Designing an antibody against a four-helix bundle protein

The starting design is an antibody Fv that sits against two neighbouring loops of a four-helix bundle protein and the helices beside them.

Target sequence: MPFPFEKLDVYHRALSLVDEANKLSLTLKNNVPFSMLDQMNRAALSVPLNISEGCGRWGAKDHIHFFRISRGLVFELVPLIQILQKGGFINSITYQKIYGDLQAIAQMFTGLINSLERKLPVHAT

Starting design: VH: QVQLVQSGAEVKKPGSSVKVSCKASGGISSDHVISWVRQAPGQGLEWMGRIFISFGLKNYAQKFQGRVTITADKSTSTAYMELSSLRSEDTAVYYCARLDFYEEYDVIVMDYWGQGTLVTVSS VL: DIQMTQSPSSVSASVGDRVTITCRASQGIDKNLAWYQQTPGKAPKLLIYAADKLQSGVPSRFSGSGSGTDFTLTISSLQPEDFATYYCQQNFDIRLTFGPGTKVDIK

The predicted pose of the binder on its target:
Amino acid sequence: MPFPFEKLDVYHRALSLVDEANKLSLTLKNNVPFSMLDQMNRAALSVPLNISEGCGRWGAKDHIHFFRISRGLVFELVPLIQILQKGGFINSITYQKIYGDLQAIAQMFTGLINSLERKLPVHAT
Amino acid sequence: QVQLVQSGAEVKKPGSSVKVSCKASGGISSDHVISWVRQAPGQGLEWMGRIFISFGLKNYAQKFQGRVTITADKSTSTAYMELSSLRSEDTAVYYCARLDFYEEYDVIVMDYWGQGTLVTVSS
Amino acid sequence: DIQMTQSPSSVSASVGDRVTITCRASQGIDKNLAWYQQTPGKAPKLLIYAADKLQSGVPSRFSGSGSGTDFTLTISSLQPEDFATYYCQQNFDIRLTFGPGTKVDIK
């Protein structure tokens, strides 16, 4: 039986994002400071890790909390790739692919959060 | 309006180095991407490299890799291009240009250029 | 690196003539192409970006077209100030390259 988070489409998309970030980091190694590449790789890796952390918790509020953390990490990646595009360090094809993946993943988190929020008890404020 | 002001002309001997400066000013953003382009007498344009000053991002054309070093001073918005092991064929006008990203069409362009710096390499 | 070629290398033309300059990339660059004008003794000036978009302040007699590998700059009615050298330049790759230039001379 797979772990609960393995059934989530957003988890598998997040794993693909980690691969995309690692590939991009390798192409930029000599052009971009290590601190920026490190931040990009850590943020990308933390997306699926926070999904799995949330699924290890007992309730919908904990799931929502970790999905919000994961979505925030996706948001953090957006300015990083926009800096690279603005400087001309990634081409439009690579940018469009990664931006589209980030946007799709963020929308998936928003849908999951909204779905779980609708299941919360009315008196749970 | 963005303005790029370059350092003055230089005469150099073969085997030496030259460092050309480009001070960027004006515009709404202080985030400058400075590109370096050279032109030998009677010849075409050659892109040499770029630096995104605020973030230290840089890359070079393959022809100049190992001989060119592009640096910047963030506090003065000044970029520098240093070319080492000079040869007579390095005699050229060296331009800096601001490289801008036009978001509407997702393209980069060199829309503002410095006045150029003549570097003469002779015995 | 992406090689850029231009044709013709030079053209002699009269005021009022239509001038067409072509540029070819060694691989697909989508619309990541710019055209620059350079008069002798001056820095290059951006004319066209994104293959077919006119830069602000550039006269409407200039136009660009193309996508992929084949691109064209057209001057619909040549003016005296248009005698210059024209360069295409790809900005698809992180290593930018210029074409060799096309000189437009007065006939």
């Amino acid at each position: 039986m797979p772990f609960p988070f393995e059934k989530l489409d957003v988890y598998h998309r997040a794993l693909s994002l980690v691969d995309e970030a690692n590939k991009l980091s390798l192409t930029l190694k000599n052009n971009v400071p290590f601190s920026m590449l490190d931040q990009m790789n850590r943020a990308a890796l933390s997306v699926p890790l926070n999904i799995s952390e949330g699924c290890g918790r007992w309730g919908a509020k904990d799931h929502i909390h970790f999905f919000r953390i994961s979505r925030g990490l996706v948001f953090e990646l957006v300015p990083l790739i926009q800096i690279l595009q603005k400087g001309g360090f990634i081409n439009s094809i690579t940018y469009q692919k990664i931006y589209g993946d980030l946007q799709a993943i963020a929308q998936m988190f928003t849908g999951l959060i909204n779905s779980l929020e609708r299941k919360l008890p009315v008196h749970a404020t | 309006q963005v303005q790029l002001v370059q350092s003055g002309a230089e005469v150099k001997k073969p085997g030496s180095s030259v460092k050309v400066s480009c001070k960027a000013s004006g515009g709404i953003s202080s985030d400058h991407v400075i590109s370096w382009v050279r032109q030998a007498p009677g010849q075409g344009l050659e892109w040499m490299g770029r630096i995104f000053i605020s973030f230290g991002l840089k890359n070079y054309a393959q022809k100049f890799q190992g001989r060119v070093t592009i640096t910047a001073d963030k506090s003065t918005s000044t970029a520098y291009m240093e070319l080492s092991s000079l040869r007579s064929e390095d005699t050229a006008v060296y331009y800096c240009a601001r490289l801008d990203f036009y978001e509407e069409y997702d393209v980069i362009v060199m829309d503002y250029w410095g006045q150029g710096t003549l570097v003469t390499v002779s015995s | 690196d992406i090689q850029m070629t231009q044709s013709p290398s030079s053209v002699s033309a009269s005021v009022g003539d239509r001038v067409t300059i072509t540029c070819r990339a060694s691989q697909g660059i989508d619309k990541n192409l710019a055209w620059y004008q350079q008069t002798p003794g001056k820095a290059p000036k951006l004319l066209i970006y994104a293959a077919d978009k006119l830069q602000s302040g550039v006269p409407s007699r200039f136009s660009g077209s193309g996508s992929g590998t084949d691109f064209t700059l057209t001057i619909s009615s040549l003016q005296p100030e248009d005698f210059a050298t024209y360069y295409c330049q790809q900005n698809f790759d992180i290593r930018l390259t210029f074409g060799p230039g096309t000189k437009v001379d007065i006939k």

All structures and shifts in binding described here come from computation, not experiment. Numbering is sequential along each chain. Antibody residues are marked VH or VL; unmarked residues belong to the target.

CDR-H2 supplies much of the interface. VH Phe52 and VH Phe55 cover Ile83, VH Leu57 meets Val32 and Phe89, and VH Arg50 hydrogen-bonds to the backbone of Gly87 and Gly88. From other loops, VH Asp31 forms a salt bridge with Lys86, and VL Phe92 rests on Asn91 and Ile93. Each variant is compared with the template, the best design so far.

1. What does VH Phe101Gln do? It is predicted to impair binding, so the template stays. Glutamine still lies against Gln85 and Lys86 and adds a hydrogen bond to Gln85, which suggests that the ring's nonpolar surface is worth more than that bond. Backbone hydrogen bonds also shift: VL Phe92 gains one to Asn91, and VH Lys58 loses one to Asn31.

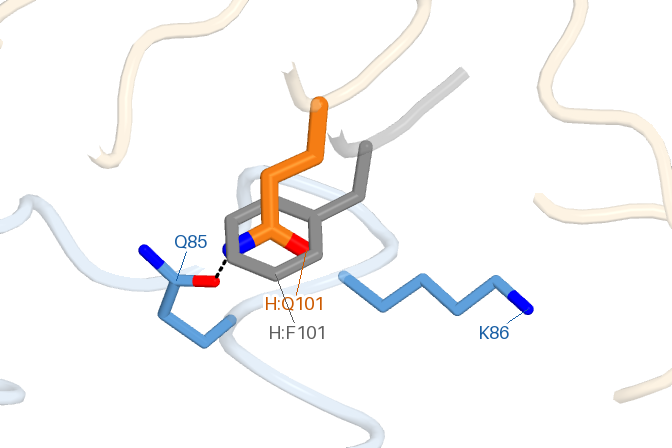
VH Phe101Gln beside Gln85 and Lys86, with the old side chain gray, the new one orange and target residues blue. Each close-up shows one of several predicted models, with close polar atoms joined by dashes; only those that persist from model to model count as bonds in the text.

2. How does VL Ile94Ser fare? It ranks about the same and is not kept. The small, polar serine touches Phe89 as isoleucine does, so that contact apparently needs little bulk.

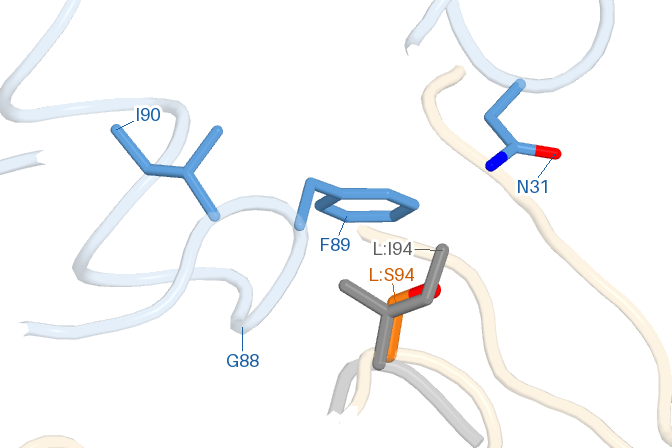
VL Ile94Ser with Asn31, Gly88, Phe89 and Ile90.

3. What about VH Lys58Thr/VL Ile94Leu? This variant is expected to be a weaker binder and is dropped. Leucine preserves the Phe89 contact, while threonine keeps the backbone-to-backbone bond with Asn31 but loses another bond to that residue. The same bond disappears harmlessly in variant 2, so the contacts leave the decline unexplained.

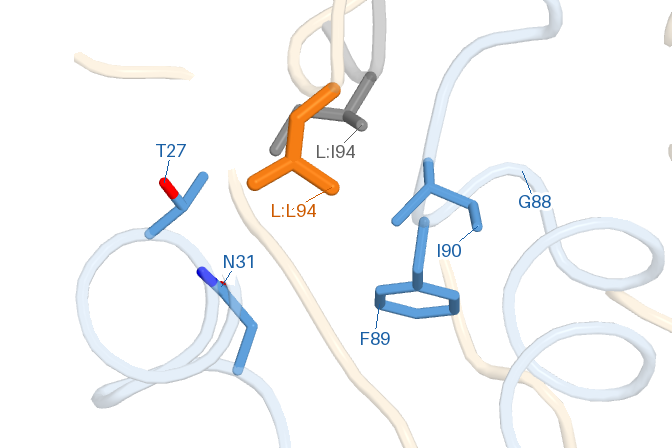
VL Ile94Leu with Thr27, Asn31 and Phe89.

4. Does VH Leu99Ile matter? Predicted binding hardly moves, and the template stands. Leucine only grazes Lys86 and Gly87, and isoleucine makes no lasting contact, so this CDR-H3 position seems peripheral.

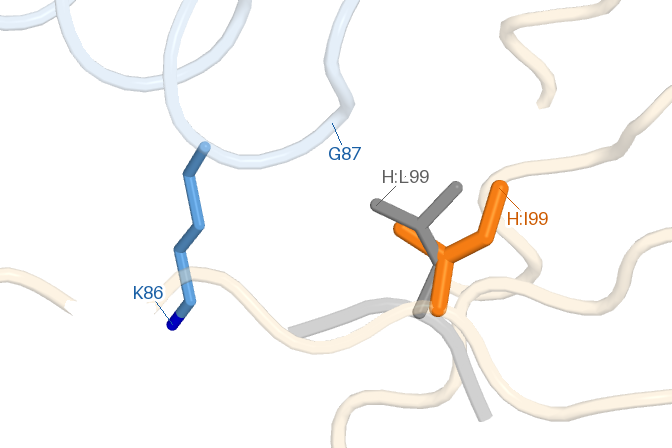
VH Leu99Ile near Lys86 and Gly87.

5. What follows from VH Phe55Leu/Leu99Phe/Ile108Val? The variant ranks far worse and is discarded. VH Leu55 only skims Ile83, where the ring sat snugly, and VH Phe52 loses its hold on Ile83 and Lys86. VH Phe99 finds no stable contact, while VH Val108 still meets Gly88. Lost aromatic cover over Ile83 is a plausible cause, though no change is tested alone.

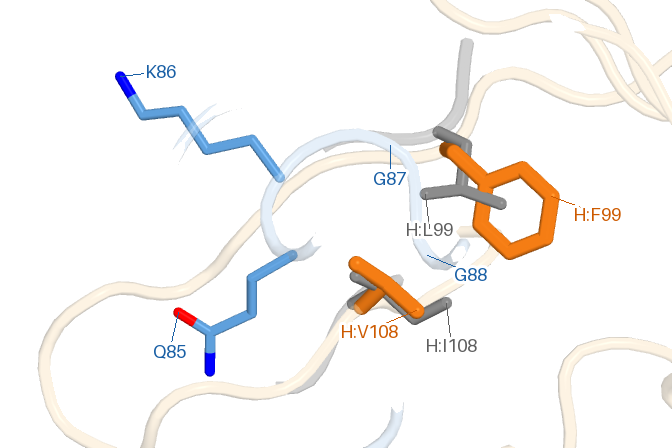
VH Leu99Phe/Ile108Val with Gln85, Lys86, Gly87 and Gly88.

6. How does VH Phe55Tyr/VH Gly56Asp/VL Ile94Met compare? It is more likely to bind, by the model, and becomes the template. Tyrosine keeps a ring on Ile83, and aspartate just brushes Pro33. Methionine retains the Phe89 contact and also reaches Thr27 and Asn31. Its long, flexible side chain may help by spanning both target loops, but the credit belongs to the set.

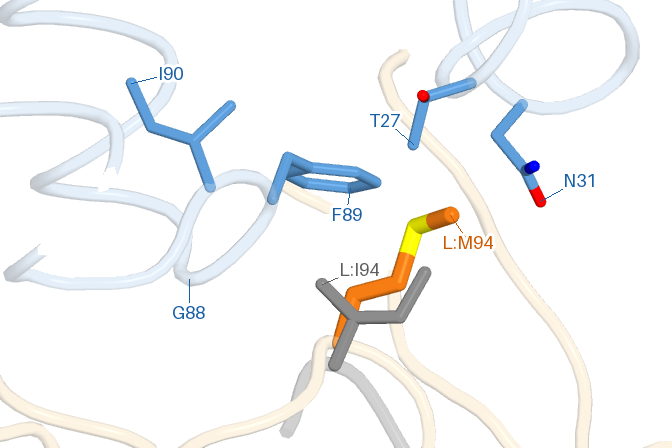
VL Ile94Met with Thr27, Asn31 and Phe89.

7. What happens with VH Arg50Lys? Binding is predicted to improve, and lysine is carried forward. It still lies against Gly88 and Phe89 and bonds to the Gly88 backbone, but arginine's bond to Gly87 goes, as does the contact of VH Ile108 with Gly88. A slimmer cation may fit these backbone carbonyls more easily, though the contacts alone do not explain the gain.

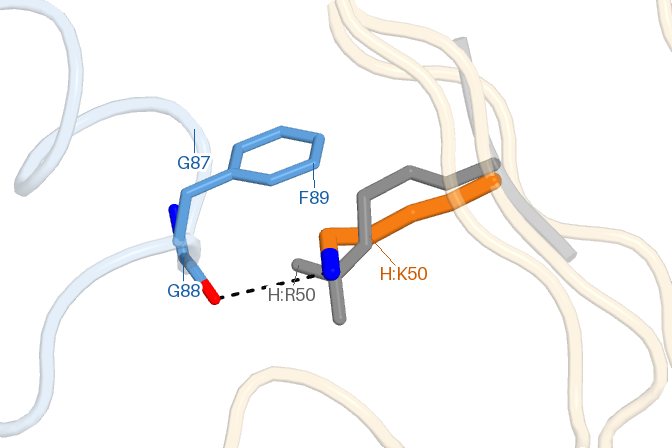
VH Arg50Lys beside Gly87, Gly88 and Phe89.

8. Where does VH Leu57Ser/Phe101Leu/Asp106Glu lead? To a variant expected to be a far weaker binder, which is set aside. In the template, VH Leu57 fills a nonpolar patch of Val32, Pro33, Met36 and Phe89; serine reaches only Phe89, and the antibody shifts on the target. VH Leu101 still meets Gln85 and Lys86, and VH Glu106 gains a hydrogen bond to Gln96. Uncovering the patch is the likeliest cost, although it is not isolated.

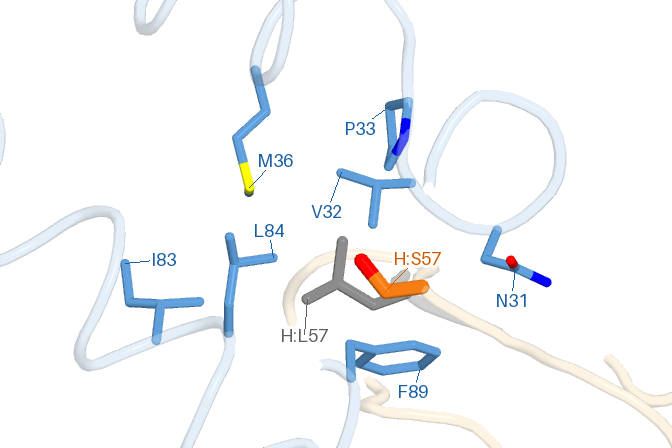
VH Leu57Ser with Val32, Pro33, Met36 and Phe89.

9. What does VH Leu57Met/Asp106Leu bring? It ranks better and becomes the template. Methionine keeps Val32 and Phe89 while trading Pro33 and Met36 for Ile83 and Leu84. Where aspartate hardly reaches Gln85, leucine settles against Tyr95 and Gln96. VH Lys50 eases off Gly88 but gains a bond to the Gly87 backbone, and VH Lys58 regains one to Asn31. Better nonpolar fit at either changed site could account for the result.

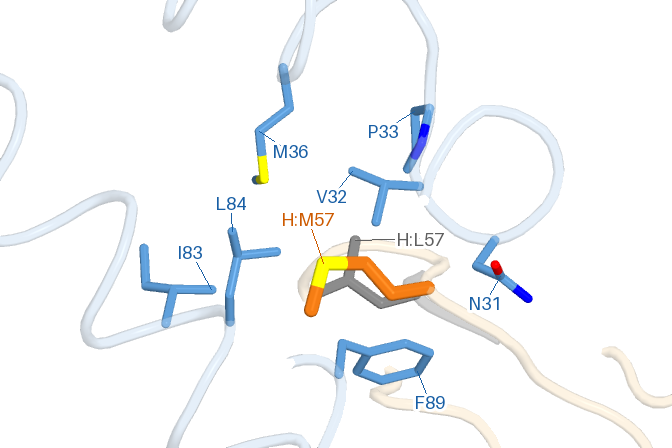
VH Leu57Met with Val32, Ile83, Leu84 and Phe89.

10. What is the effect of VH Tyr55Glu? The model finds this variant less likely to bind, so tyrosine stays. The ring covers Met36 and Ile83, whereas glutamate meets only Ile83, and VH Lys50 loses its bond to Gly87. A carboxylate probably suits this greasy surface poorly.

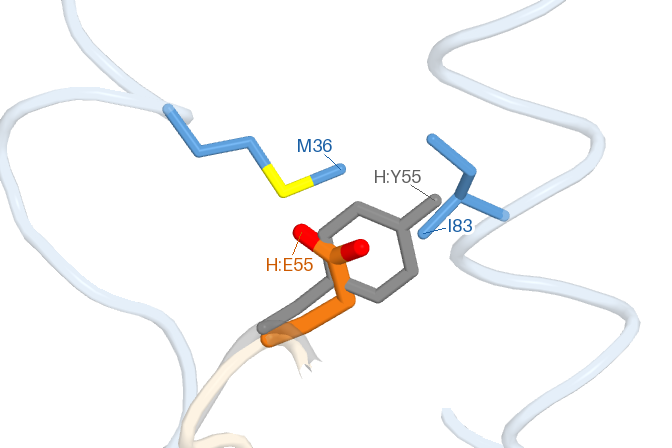
VH Tyr55Glu beside Met36 and Ile83.

11. How does VH Lys50Arg/Asp56Leu/Asn59Arg turn out? It is predicted to impair binding greatly and is not adopted. VH Arg50 keeps the bonds to Gly87 and Gly88, and VH Arg59 bonds to Asn31, but both positions lose Phe89. VH Leu56 remains at the rim. VL Asn32 also loses a hydrogen bond to Ser92, and VL Phe92 leaves Asn91. Two bulky cations may crowd each other around Phe89.

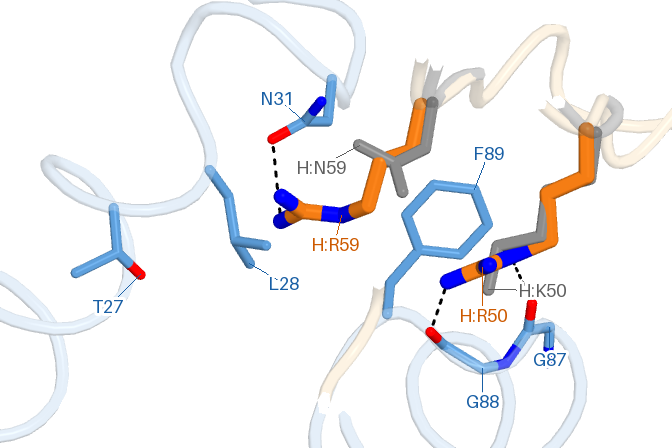
VH Lys50Arg/Asn59Arg with Asn31, Gly87, Gly88 and Phe89.

12. What comes of VH Asp56Asn/Lys58Arg? It ranks level with the template, which is retained. VH position 56 still only brushes Asn31 and Pro33. VH Arg58 makes the same bonds to Asn31 as lysine, through its backbone, which is probably why this similar side chain is tolerated.

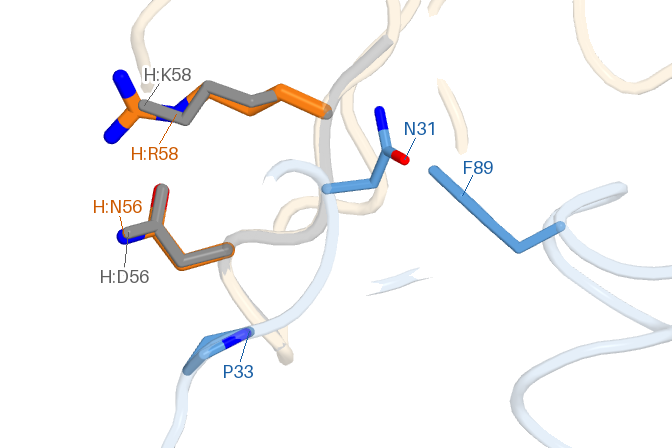
VH Asp56Asn/Lys58Arg with Asn31, Pro33 and Phe89.

13. And VH Lys50Arg/Glu103Pro/Leu106Gly? It is about as likely to bind, by the model, so the template holds. Arginine preserves lysine's backbone bonds and its Phe89 contact, and VH position 103 has no steady partner before or after. Glycine gives up Tyr95 and Gln96. That packing may be dispensable and lysine's earlier advantage may depend on context, or the changes may offset one another.

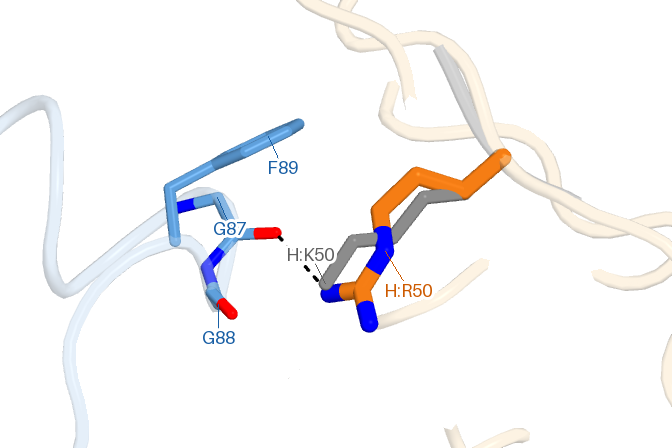
VH Lys50Arg beside Gly87, Gly88 and Phe89.

14. What results from VH Lys50Glu/Asn59Asp/Ile108Leu? It ranks far worse and is rejected. The model cannot place this antibody reliably, so its contacts are unknown. In the template, VH Lys50 and VH Asn59 both touch Phe89, while VH Ile108 is marginal. Glutamate cannot donate lysine's hydrogen bonds to Gly87 and Gly88, and two new acids near those carbonyls are plausibly unfavourable.

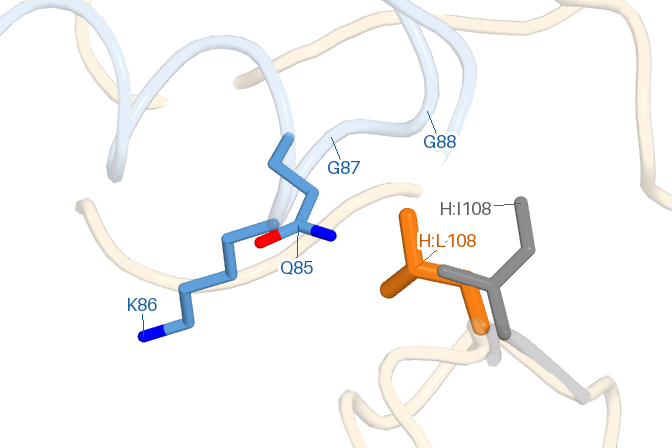
VH Ile108Leu near Gln85, Lys86, Gly87 and Gly88, with the variant laid onto the template's pose.

15. Does VH Asp56Trp make a difference? Expected binding is essentially unchanged, and aspartate stays. Even tryptophan only skims Asn31 and Pro33, as aspartate does, suggesting that this side chain points largely away from the target.

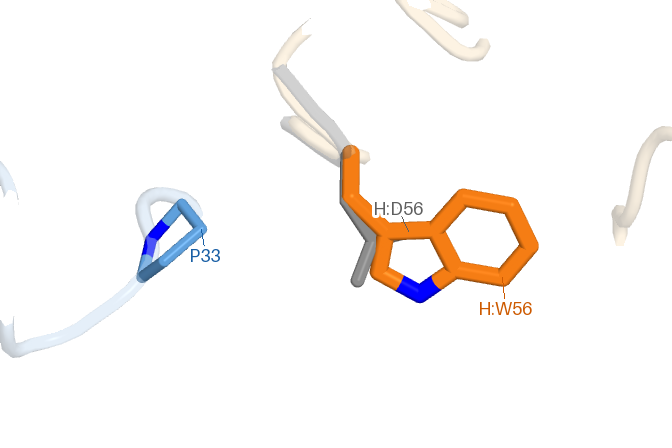
VH Asp56Trp near Pro33.

The best design overall is variant 9, which ranks far better than the start. It carries VH Arg50Lys/Phe55Tyr/Gly56Asp/Leu57Met/Asp106Leu and VL Ile94Met.

Final design: VH: QVQLVQSGAEVKKPGSSVKVSCKASGGISSDHVISWVRQAPGQGLEWMGKIFISYDMKNYAQKFQGRVTITADKSTSTAYMELSSLRSEDTAVYYCARLDFYEEYLVIVMDYWGQGTLVTVSS VL: DIQMTQSPSSVSASVGDRVTITCRASQGIDKNLAWYQQTPGKAPKLLIYAADKLQSGVPSRFSGSGSGTDFTLTISSLQPEDFATYYCQQNFDMRLTFGPGTKVDIK

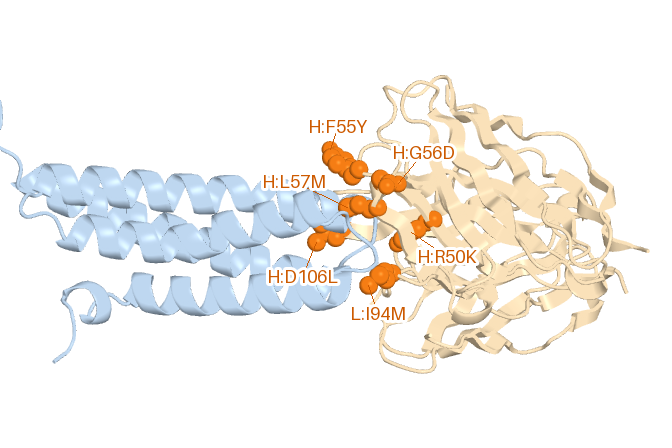
The final complex, with the target pale blue, the antibody pale orange and side chains that differ from the start as orange spheres.

The predictions favour a binder that covers the target's nonpolar surface around Val32, Met36, Ile83 and Phe89. That means aromatic rings at VH 52 and 55 and flexible hydrophobic side chains at VH 57 and VL 94, where methionine features in the improved combinations. They also favour a cationic donor at VH 50, with some preference for lysine, facing the Gly87 and Gly88 backbone. Around this core, VH Asp31 pairs with Lys86, the VH Lys58 backbone holds Asn31, VH Asn59 touches Phe89, VH Phe101 covers Gln85 and Lys86, and VL Phe92 meets Asn91 and Ile93.

VH 56 tolerates varied side chains, and the value of leucine at VH 106 is uncertain. Single changes argue against glutamate at VH 55 and glutamine at VH 101. Combined changes warn, less directly, against a small polar residue at VH 57, acids at VH 50 and 59, and arginines at both of those positions together.